# Substitutions in an antibody Fv against a Clostridium DUF1659 protein

The target is a DUF1659 domain-containing protein from Clostridium.

Target sequence: MAISSIKTSSSVLLTYKDGVNSKGEAIYKNQRFSKIKVVAKDEDVYSIAGAMANLLMNDVTEITREDKSKLIEA

Starting Fv, numbered sequentially along each chain: VH: QVQLQQSGPELVKPGVSVKISCKASGYTFTDYLMYWVKQRPGQGLEWIGWIAPKFGITKYNEKFKGKATLTADTSSSTASMQLSSLTSEDSAVYFCARLKKGRADYWGQGTSVTVSS VL: DIVLTQSPASLAVSLGQRATISCRASESLFYDNKDALNWYQQKPGQPPKLLIYRASTLASGIPARFSGSGSRTDFTLTINPVEADDVATYYCQQGLGFTSTFGSGTKLEIK

Computed backbone of the complex, before any changes:
Amino acid sequence: MAISSIKTSSSVLLTYKDGVNSKGEAIYKNQRFSKIKVVAKDEDVYSIAGAMANLLMNDVTEITREDKSKLIEA
Amino acid sequence: QVQLQQSGPELVKPGVSVKISCKASGYTFTDYLMYWVKQRPGQGLEWIGWIAPKFGITKYNEKFKGKATLTADTSSSTASMQLSSLTSEDSAVYFCARLKKGRADYWGQGTSVTVSS
Amino acid sequence: DIVLTQSPASLAVSLGQRATISCRASESLFYDNKDALNWYQQKPGQPPKLLIYRASTLASGIPARFSGSGSRTDFTLTINPVEADDVATYYCQQGLGFTSTFGSGTKLEIK
Repeated sequence: MAISSIKTSSSVLLTYKDGVNSKGEAIYKNQRFSKIKVVAKDEDVYSIAGAMANLLMNDVTEITREDKSKLIEA
Repeated sequence: QVQLQQSGPELVKPGVSVKISCKASGYTFTDYLMYWVKQRPGQGLEWIGWIAPKFGITKYNEKFKGKATLTADTSSSTASMQLSSLTSEDSAVYFCARLKKGRADYWGQGTSVTVSS
Repeated sequence: DIVLTQSPASLAVSLGQRATISCRASESLFYDNKDALNWYQQKPGQPPKLLIYRASTLASGIPARFSGSGSRTDFTLTINPVEADDVATYYCQQGLGFTSTFGSGTKLEIK
């Protein structure tokens, strides 16, 4: 029995700092953008994230690509 | 020099659709979002939504969902807005504007849409 | 949605005097040590022009007689001295998060 993975969706997350807690530790938030084509190259996803960062006055600290996959029996 | 050149005025009948274009030059089109803004005669500014030109990722003001559809063509550096099922309430000047770090720093000249019976 | 309330709706100011325009936000616009509040000038028949961003930063090419102040929910645009070229409608705008709103506008006239 062989199990394979089929990528079904892709999204990008922008992580940004949103202040500090009462202990002085940084608080981070994510903004998710769905509807990235699963075949999109990471370079293109990064370019989109750069454009999307203009929604924020503050710098994005991390850009994350998320891919969701279905596991199936081949 | 950054420029946003919008298509010309539209005079249309109720119930049809219209497409307004906004051609960008003087910067890398895919590096920024494009805002769309409505202004009725003698009235204030209303934010319609924005588009990220690569892959056409959009966000809409809830008021304009189903009314406005934002698209972009990266090969021609052109953002477009289609307004559907036009009524007299859609008569306005429509602007595109480039979004940079939370602010609209460059604006198109505006496109007047007049919906008449 | 964040509501921006501008006051007054209109004002008339003599040449050389100070004009003060208020914008109040229904929620704090303070975000990572900055305020997400912008000011625009719109003359009749023209698109809006960015005057001030991040509450108090003057945009490129804007005369120093324009200034912005305030923080969180209460913001002020000051024009001092007022010149004839300043006849316009002024809008505040919030750009916090992925949505945006504009204030209702304040018309400035010379009396």

All structures here are predicted, and changes in binding reflect a computational model's assessment of those interfaces rather than any measurement.

## 1. H:W50S

H:W50S ranks worse than the starting design, which remains the current lead. (H: and L: mark the antibody's heavy and light chains; unprefixed residues are the target's.) The tryptophan, in CDR-H2, lies against F33 and the helix residues M52 and L55. With serine, no reliable pose emerges, plausibly because so small and polar a side chain cannot cover this hydrophobic patch.

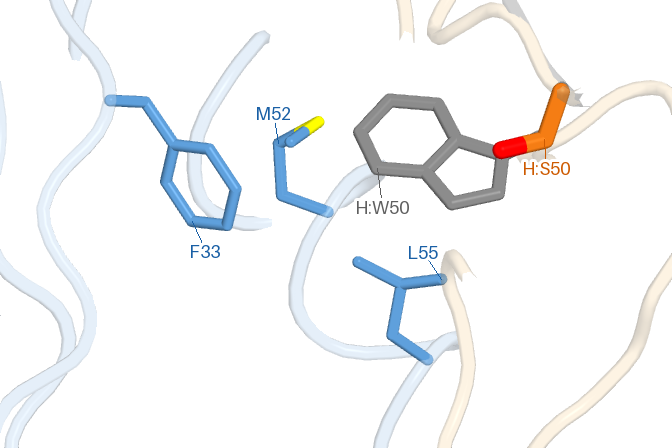
H:W50S overlaid on the earlier pose near F33, M52 and L55, with the old side chain gray, the new one orange and target residues blue. The close-ups each come from a single predicted structure, whose polar contacts are dashed; the discussion ignores those that don't recur across predictions.

## 2. H:L99F, H:G102V and L:A36L

Together, H:L99F, H:G102V and L:A36L rank worse. In the current lead's CDR-H3, H:L99 rests on N54 and L55, while H:G102 forms a backbone-to-backbone hydrogen bond with N54. L:A36, in CDR-L1, meets M57. All three substitutions add bulk, so crowding is possible, but the variant's pose is too uncertain to show it.

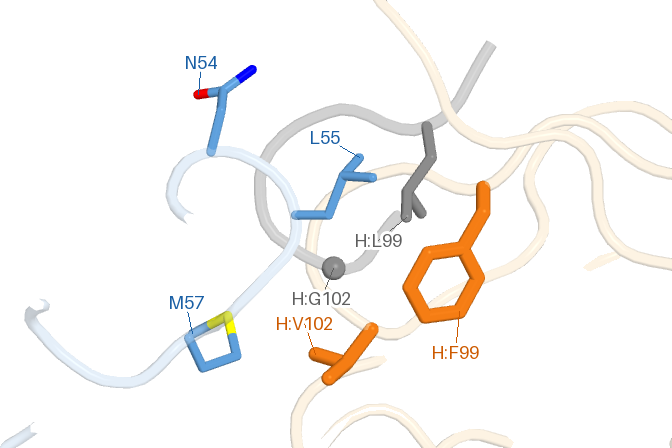
H:G102V and H:L99F with N54, L55 and M57.

## 3. H:L33W and L:D32N

Pairing H:L33W with L:D32N gives a variant that ranks worse. H:L33, in CDR-H1, sits against A51, M52 and L55 on the helix, and L:D32 hydrogen-bonds to N58. Tryptophan may be too large for the leucine's place, while asparagine removes a charge. The complex cannot be modelled confidently, and the two effects cannot be separated.

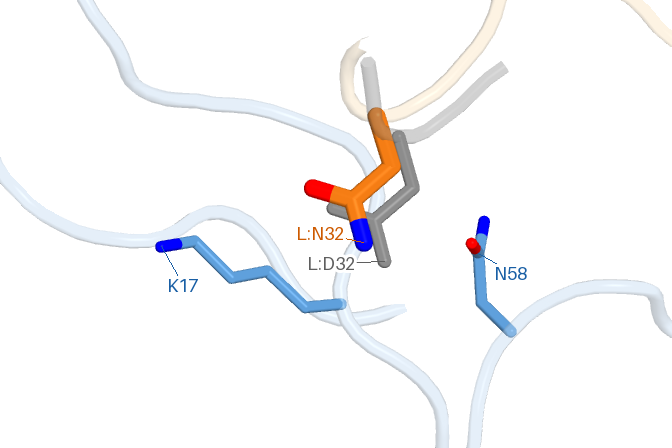
L:D32N overlaid on the earlier pose beside K17 and N58.

## 4. H:K101F

H:K101F ranks worse than the current lead. This CDR-H3 lysine hydrogen-bonds to N54 through its backbone and forms a salt bridge with D59. Phenylalanine retains the backbone groups but cannot pair with a carboxylate. Losing that charge is a likely explanation, although the variant has no dependable pose.

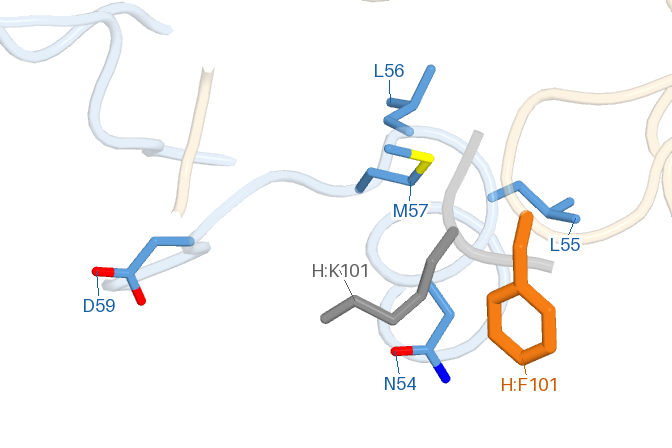
H:K101F with N54, M57 and D59.

## 5. L:F98Q

With L:F98Q, the design ranks far better and becomes the current lead. The CDR-L3 phenylalanine lies across Q31, F33 and L55. Glutamine keeps the F33 contact and adds a hydrogen bond to the backbone of R32, suggesting that an amide suits this partly polar spot better than a ring does. Elsewhere, L:D32 gains a backbone hydrogen bond with D18, and L:Y31 stops packing against N58.

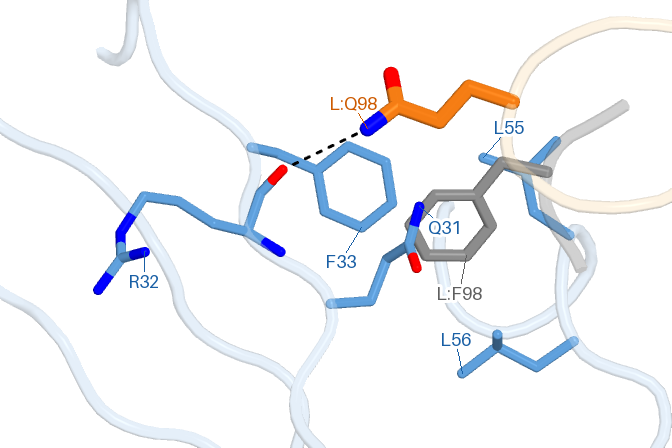
L:F98Q with Q31, R32, F33 and L55.

## 6. H:L33Q and L:Y31Q

The combination of H:L33Q and L:Y31Q ranks far worse. H:L33 covers nonpolar helix residues, while L:Y31, in CDR-L1, touches Y16 and M57 and hydrogen-bonds to Y16. Glutamine offers less hydrophobic surface than either residue, which may be why no convincing pose is found. Either substitution could be responsible.

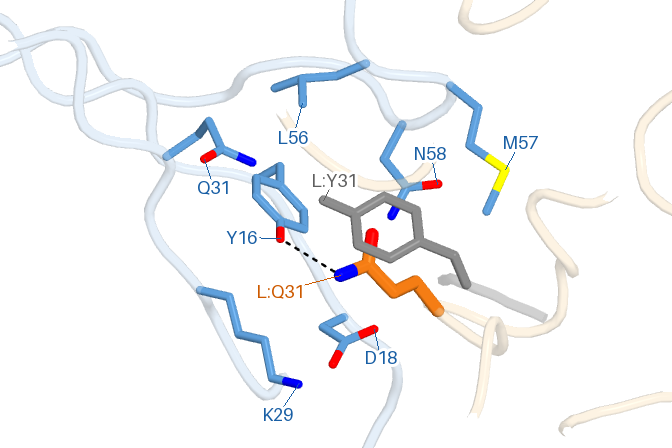
L:Y31Q with Y16, Q31, M57 and N58.

## 7. H:G102L and L:D35N

H:G102L plus L:D35N ranks better, and both are carried forward. Leucine preserves the glycine's backbone hydrogen bond with N54 and adds packing against L55, L56 and M57, where the helix gives way to a loop. Position L:35 only grazes M57 with either residue.

Around them, L:Y31, L:D32 and L:N33 gain hydrogen bonds with Q31, Y16 and D18, respectively. H:L99 loses its packing on N54 and L55, and L:Y31 its packing on Y16. The added hydrophobic contact is an attractive explanation, but the CDR-L1 substitution may also contribute.

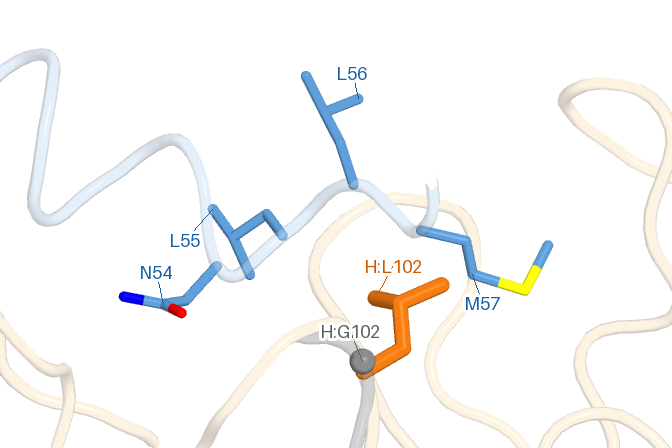
H:G102L with N54, L55, L56 and M57.

## 8. H:A52V, L:A36G and L:L96A

A variant carrying H:A52V, L:A36G and L:L96A ranks better and takes over as the current lead. In CDR-H2, alanine scarcely reaches I48 and M52, whereas valine settles against M52. Glycine at L:36 gives up most of the contact with M57, and position L:96, in CDR-L3, has no consistent target contact before or after.

H:K54 gains packing on I48, while H:W50 loses M52 and L:Y31 loses its bond to Q31. A closer fit to the helix may help, although no single substitution can be credited.

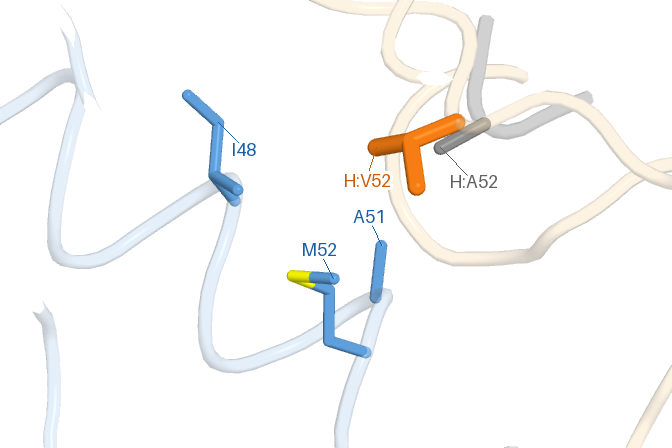
H:A52V with I48, A51 and M52.

## 9. H:L33P

H:L33P ranks far worse. Proline still touches A51 and L55, as leucine does, and adds N54, but H:V52 loses its packing on M52. That loss may matter, and proline's constrained backbone and missing amide hydrogen could also disturb CDR-H1. Touching more target residues does not ensure a better predicted fit.

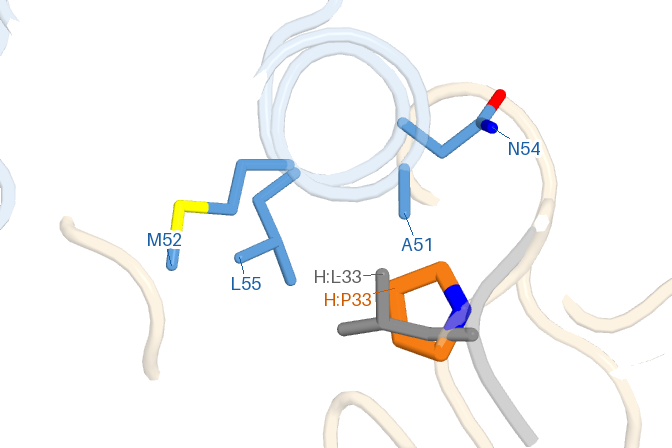
H:L33P with A51, M52, N54 and L55.

## 10. H:V52W, H:F55L and L:K34T

Introduced together, H:V52W, H:F55L and L:K34T rank far worse. In the current lead, H:V52 meets M52, the CDR-H2 ring of H:F55 covers A40, D44 and I48, and L:K34 touches M57 and hydrogen-bonds to N58. Tryptophan could crowd the helix, and the two smaller residues could fall short of their partners. Without a trustworthy pose, these remain conjectures.

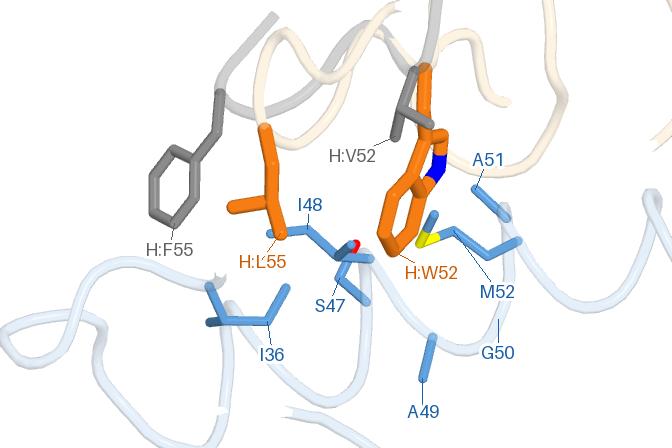
H:V52W and H:F55L overlaid on the earlier pose near I48, A51 and M52.

## 11. L:K34N

L:K34N ranks about the same, and the current lead keeps its lysine. Asparagine reproduces both the packing against M57 and the hydrogen bond to N58, so a positive charge seems unnecessary at this CDR-L1 position. New contacts of H:K101 with M57 and L:N33 with D18 bring no evident benefit.

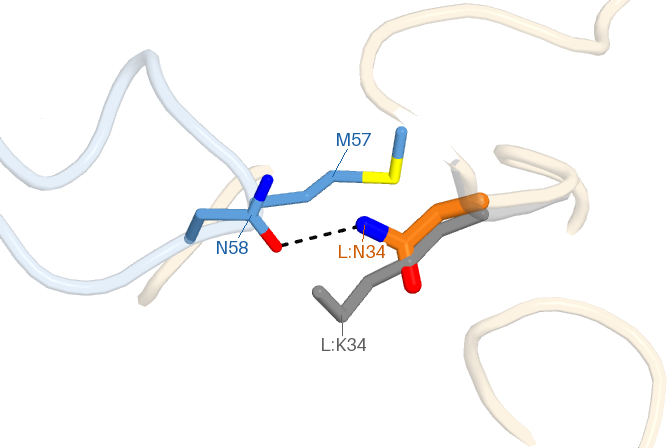
L:K34N with M57 and N58.

## 12. H:L102N, L:K34Y and L:Q98I

With H:L102N, L:K34Y and L:Q98I, the design ranks far worse. Asparagine at H:102 keeps the N54 bond and M57 contact but trades packing on L55 for a hydrogen bond to its backbone. Tyrosine at L:34 stays against M57 yet loses the bond to N58. Isoleucine at L:98 loses the F33 contact and finds no steady replacement. These losses together may outweigh the gains, which include a bond from L:R54, in CDR-L2, to the M57 backbone.

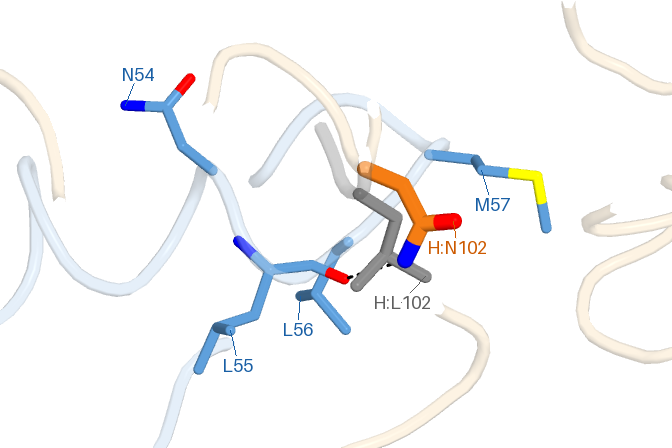
H:L102N with N54, L55, L56 and M57.

## 13. L:G36M

On its own, L:G36M ranks far worse. Methionine packs against M57, which glycine only brushes, but L:Y31 loses M57 and L:D32 loses both its packing and its hydrogen bond with Y16. The long side chain appears to disrupt neighbouring CDR-L1 contacts, a reading consistent with the results for variants carrying leucine or glycine here.

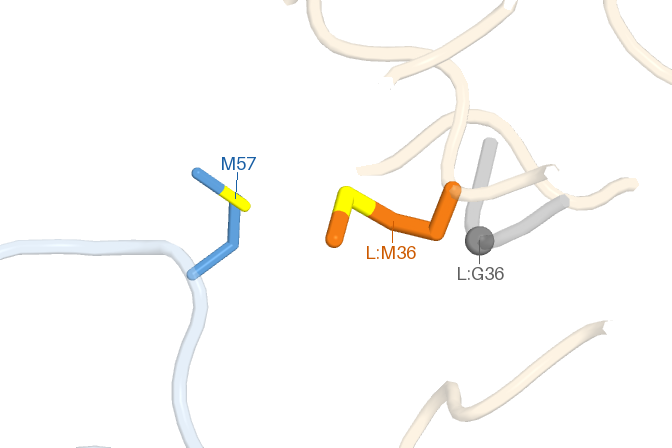
L:G36M beside M57.

## 14. H:T30M

H:T30M leaves the ranking essentially unchanged and is not adopted. Threonine and methionine both make only glancing contact with S47 and A51. This CDR-H1 position probably lies too near the rim of the interface for the extra length to matter.

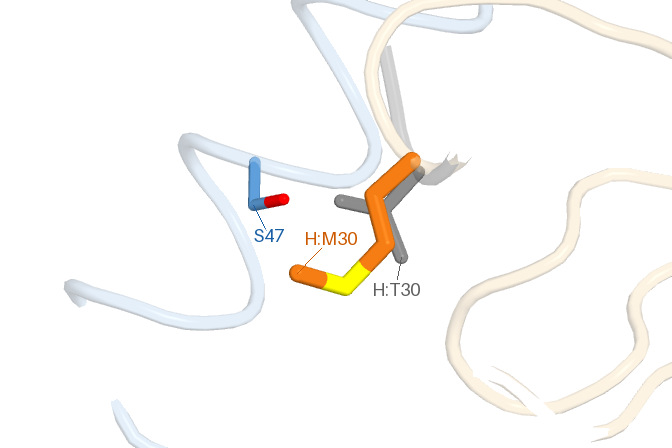
H:T30M beside S47.

## 15. H:V52D and H:L102G

H:V52D with H:L102G ranks far worse. Aspartate only skims I48, A51 and M52, placing a charge where valine provides nonpolar packing. Glycine retains the backbone bond to N54 but gives up L55 and M57. H:K54 also loses its D44 salt bridge and its packing on D44 and I48. New contacts of H:W50 with M52 and H:F55 with S47 apparently cannot compensate, though each substitution's share is unknown.

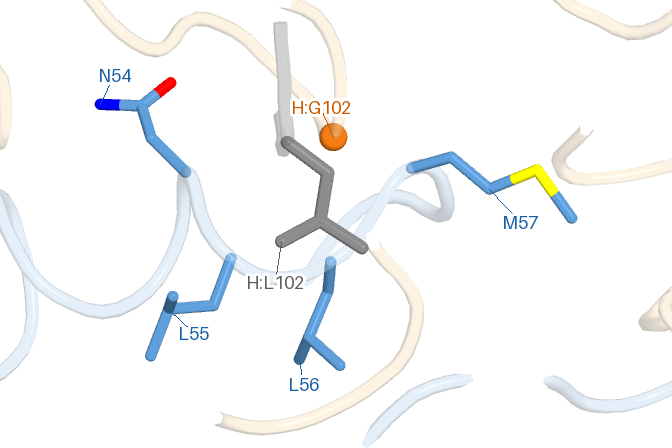
H:L102G with N54, L55, L56 and M57.

## The resulting design and the target's preferences

Variant 8 is the best overall. It carries H:A52V, H:G102L, L:D35N, L:A36G, L:L96A and L:F98Q and ranks far better than the starting design, with moderate confidence in its predicted interface.

Final sequence: VH: QVQLQQSGPELVKPGVSVKISCKASGYTFTDYLMYWVKQRPGQGLEWIGWIVPKFGITKYNEKFKGKATLTADTSSSTASMQLSSLTSEDSAVYFCARLKKLRADYWGQGTSVTVSS VL: DIVLTQSPASLAVSLGQRATISCRASESLFYDNKNGLNWYQQKPGQPPKLLIYRASTLASGIPARFSGSGSRTDFTLTINPVEADDVATYYCQQGAGQTSTFGSGTKLEIK

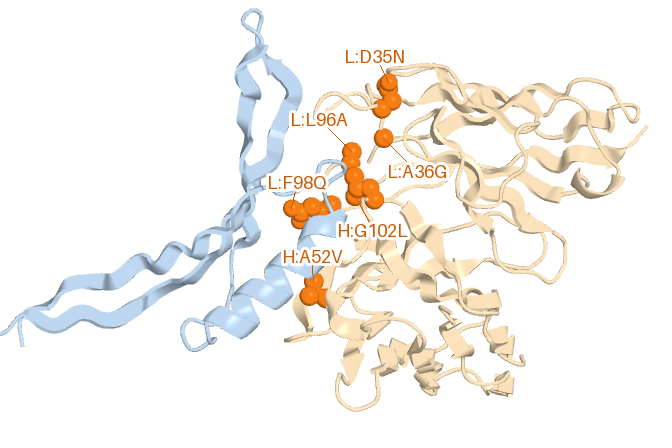
The final complex, with the target pale blue, the binder pale orange and side chains that differ from the start as orange spheres.

The predictions favor well-fitted hydrophobic coverage of the target's helix and the loop after it. H:L33 and H:W50 cover A51 and L55 between them, and each ranks better than the single replacement tested. H:V52 meets M52, H:F55 covers I48, and H:L102 reaches L55 and M57, although the evidence for these three comes only from combined substitutions.

Around this core, the predictions favor polar partners: lysines at H:54 and H:101 for D44 and D59, backbone hydrogen bonds from CDR-H3 to N54, and CDR-L1 bonds to Y16, D18 and N58. Either lysine or asparagine serves at L:34. The clearest single gain is glutamine in place of phenylalanine at L:98, beside F33.

The choices to avoid, on these predictions, are serine at H:50, proline at H:33, phenylalanine at H:101 and a long side chain at L:36. Less certainly, very bulky or charged residues at H:52 and the loss of leucine at H:102 are also unfavorable.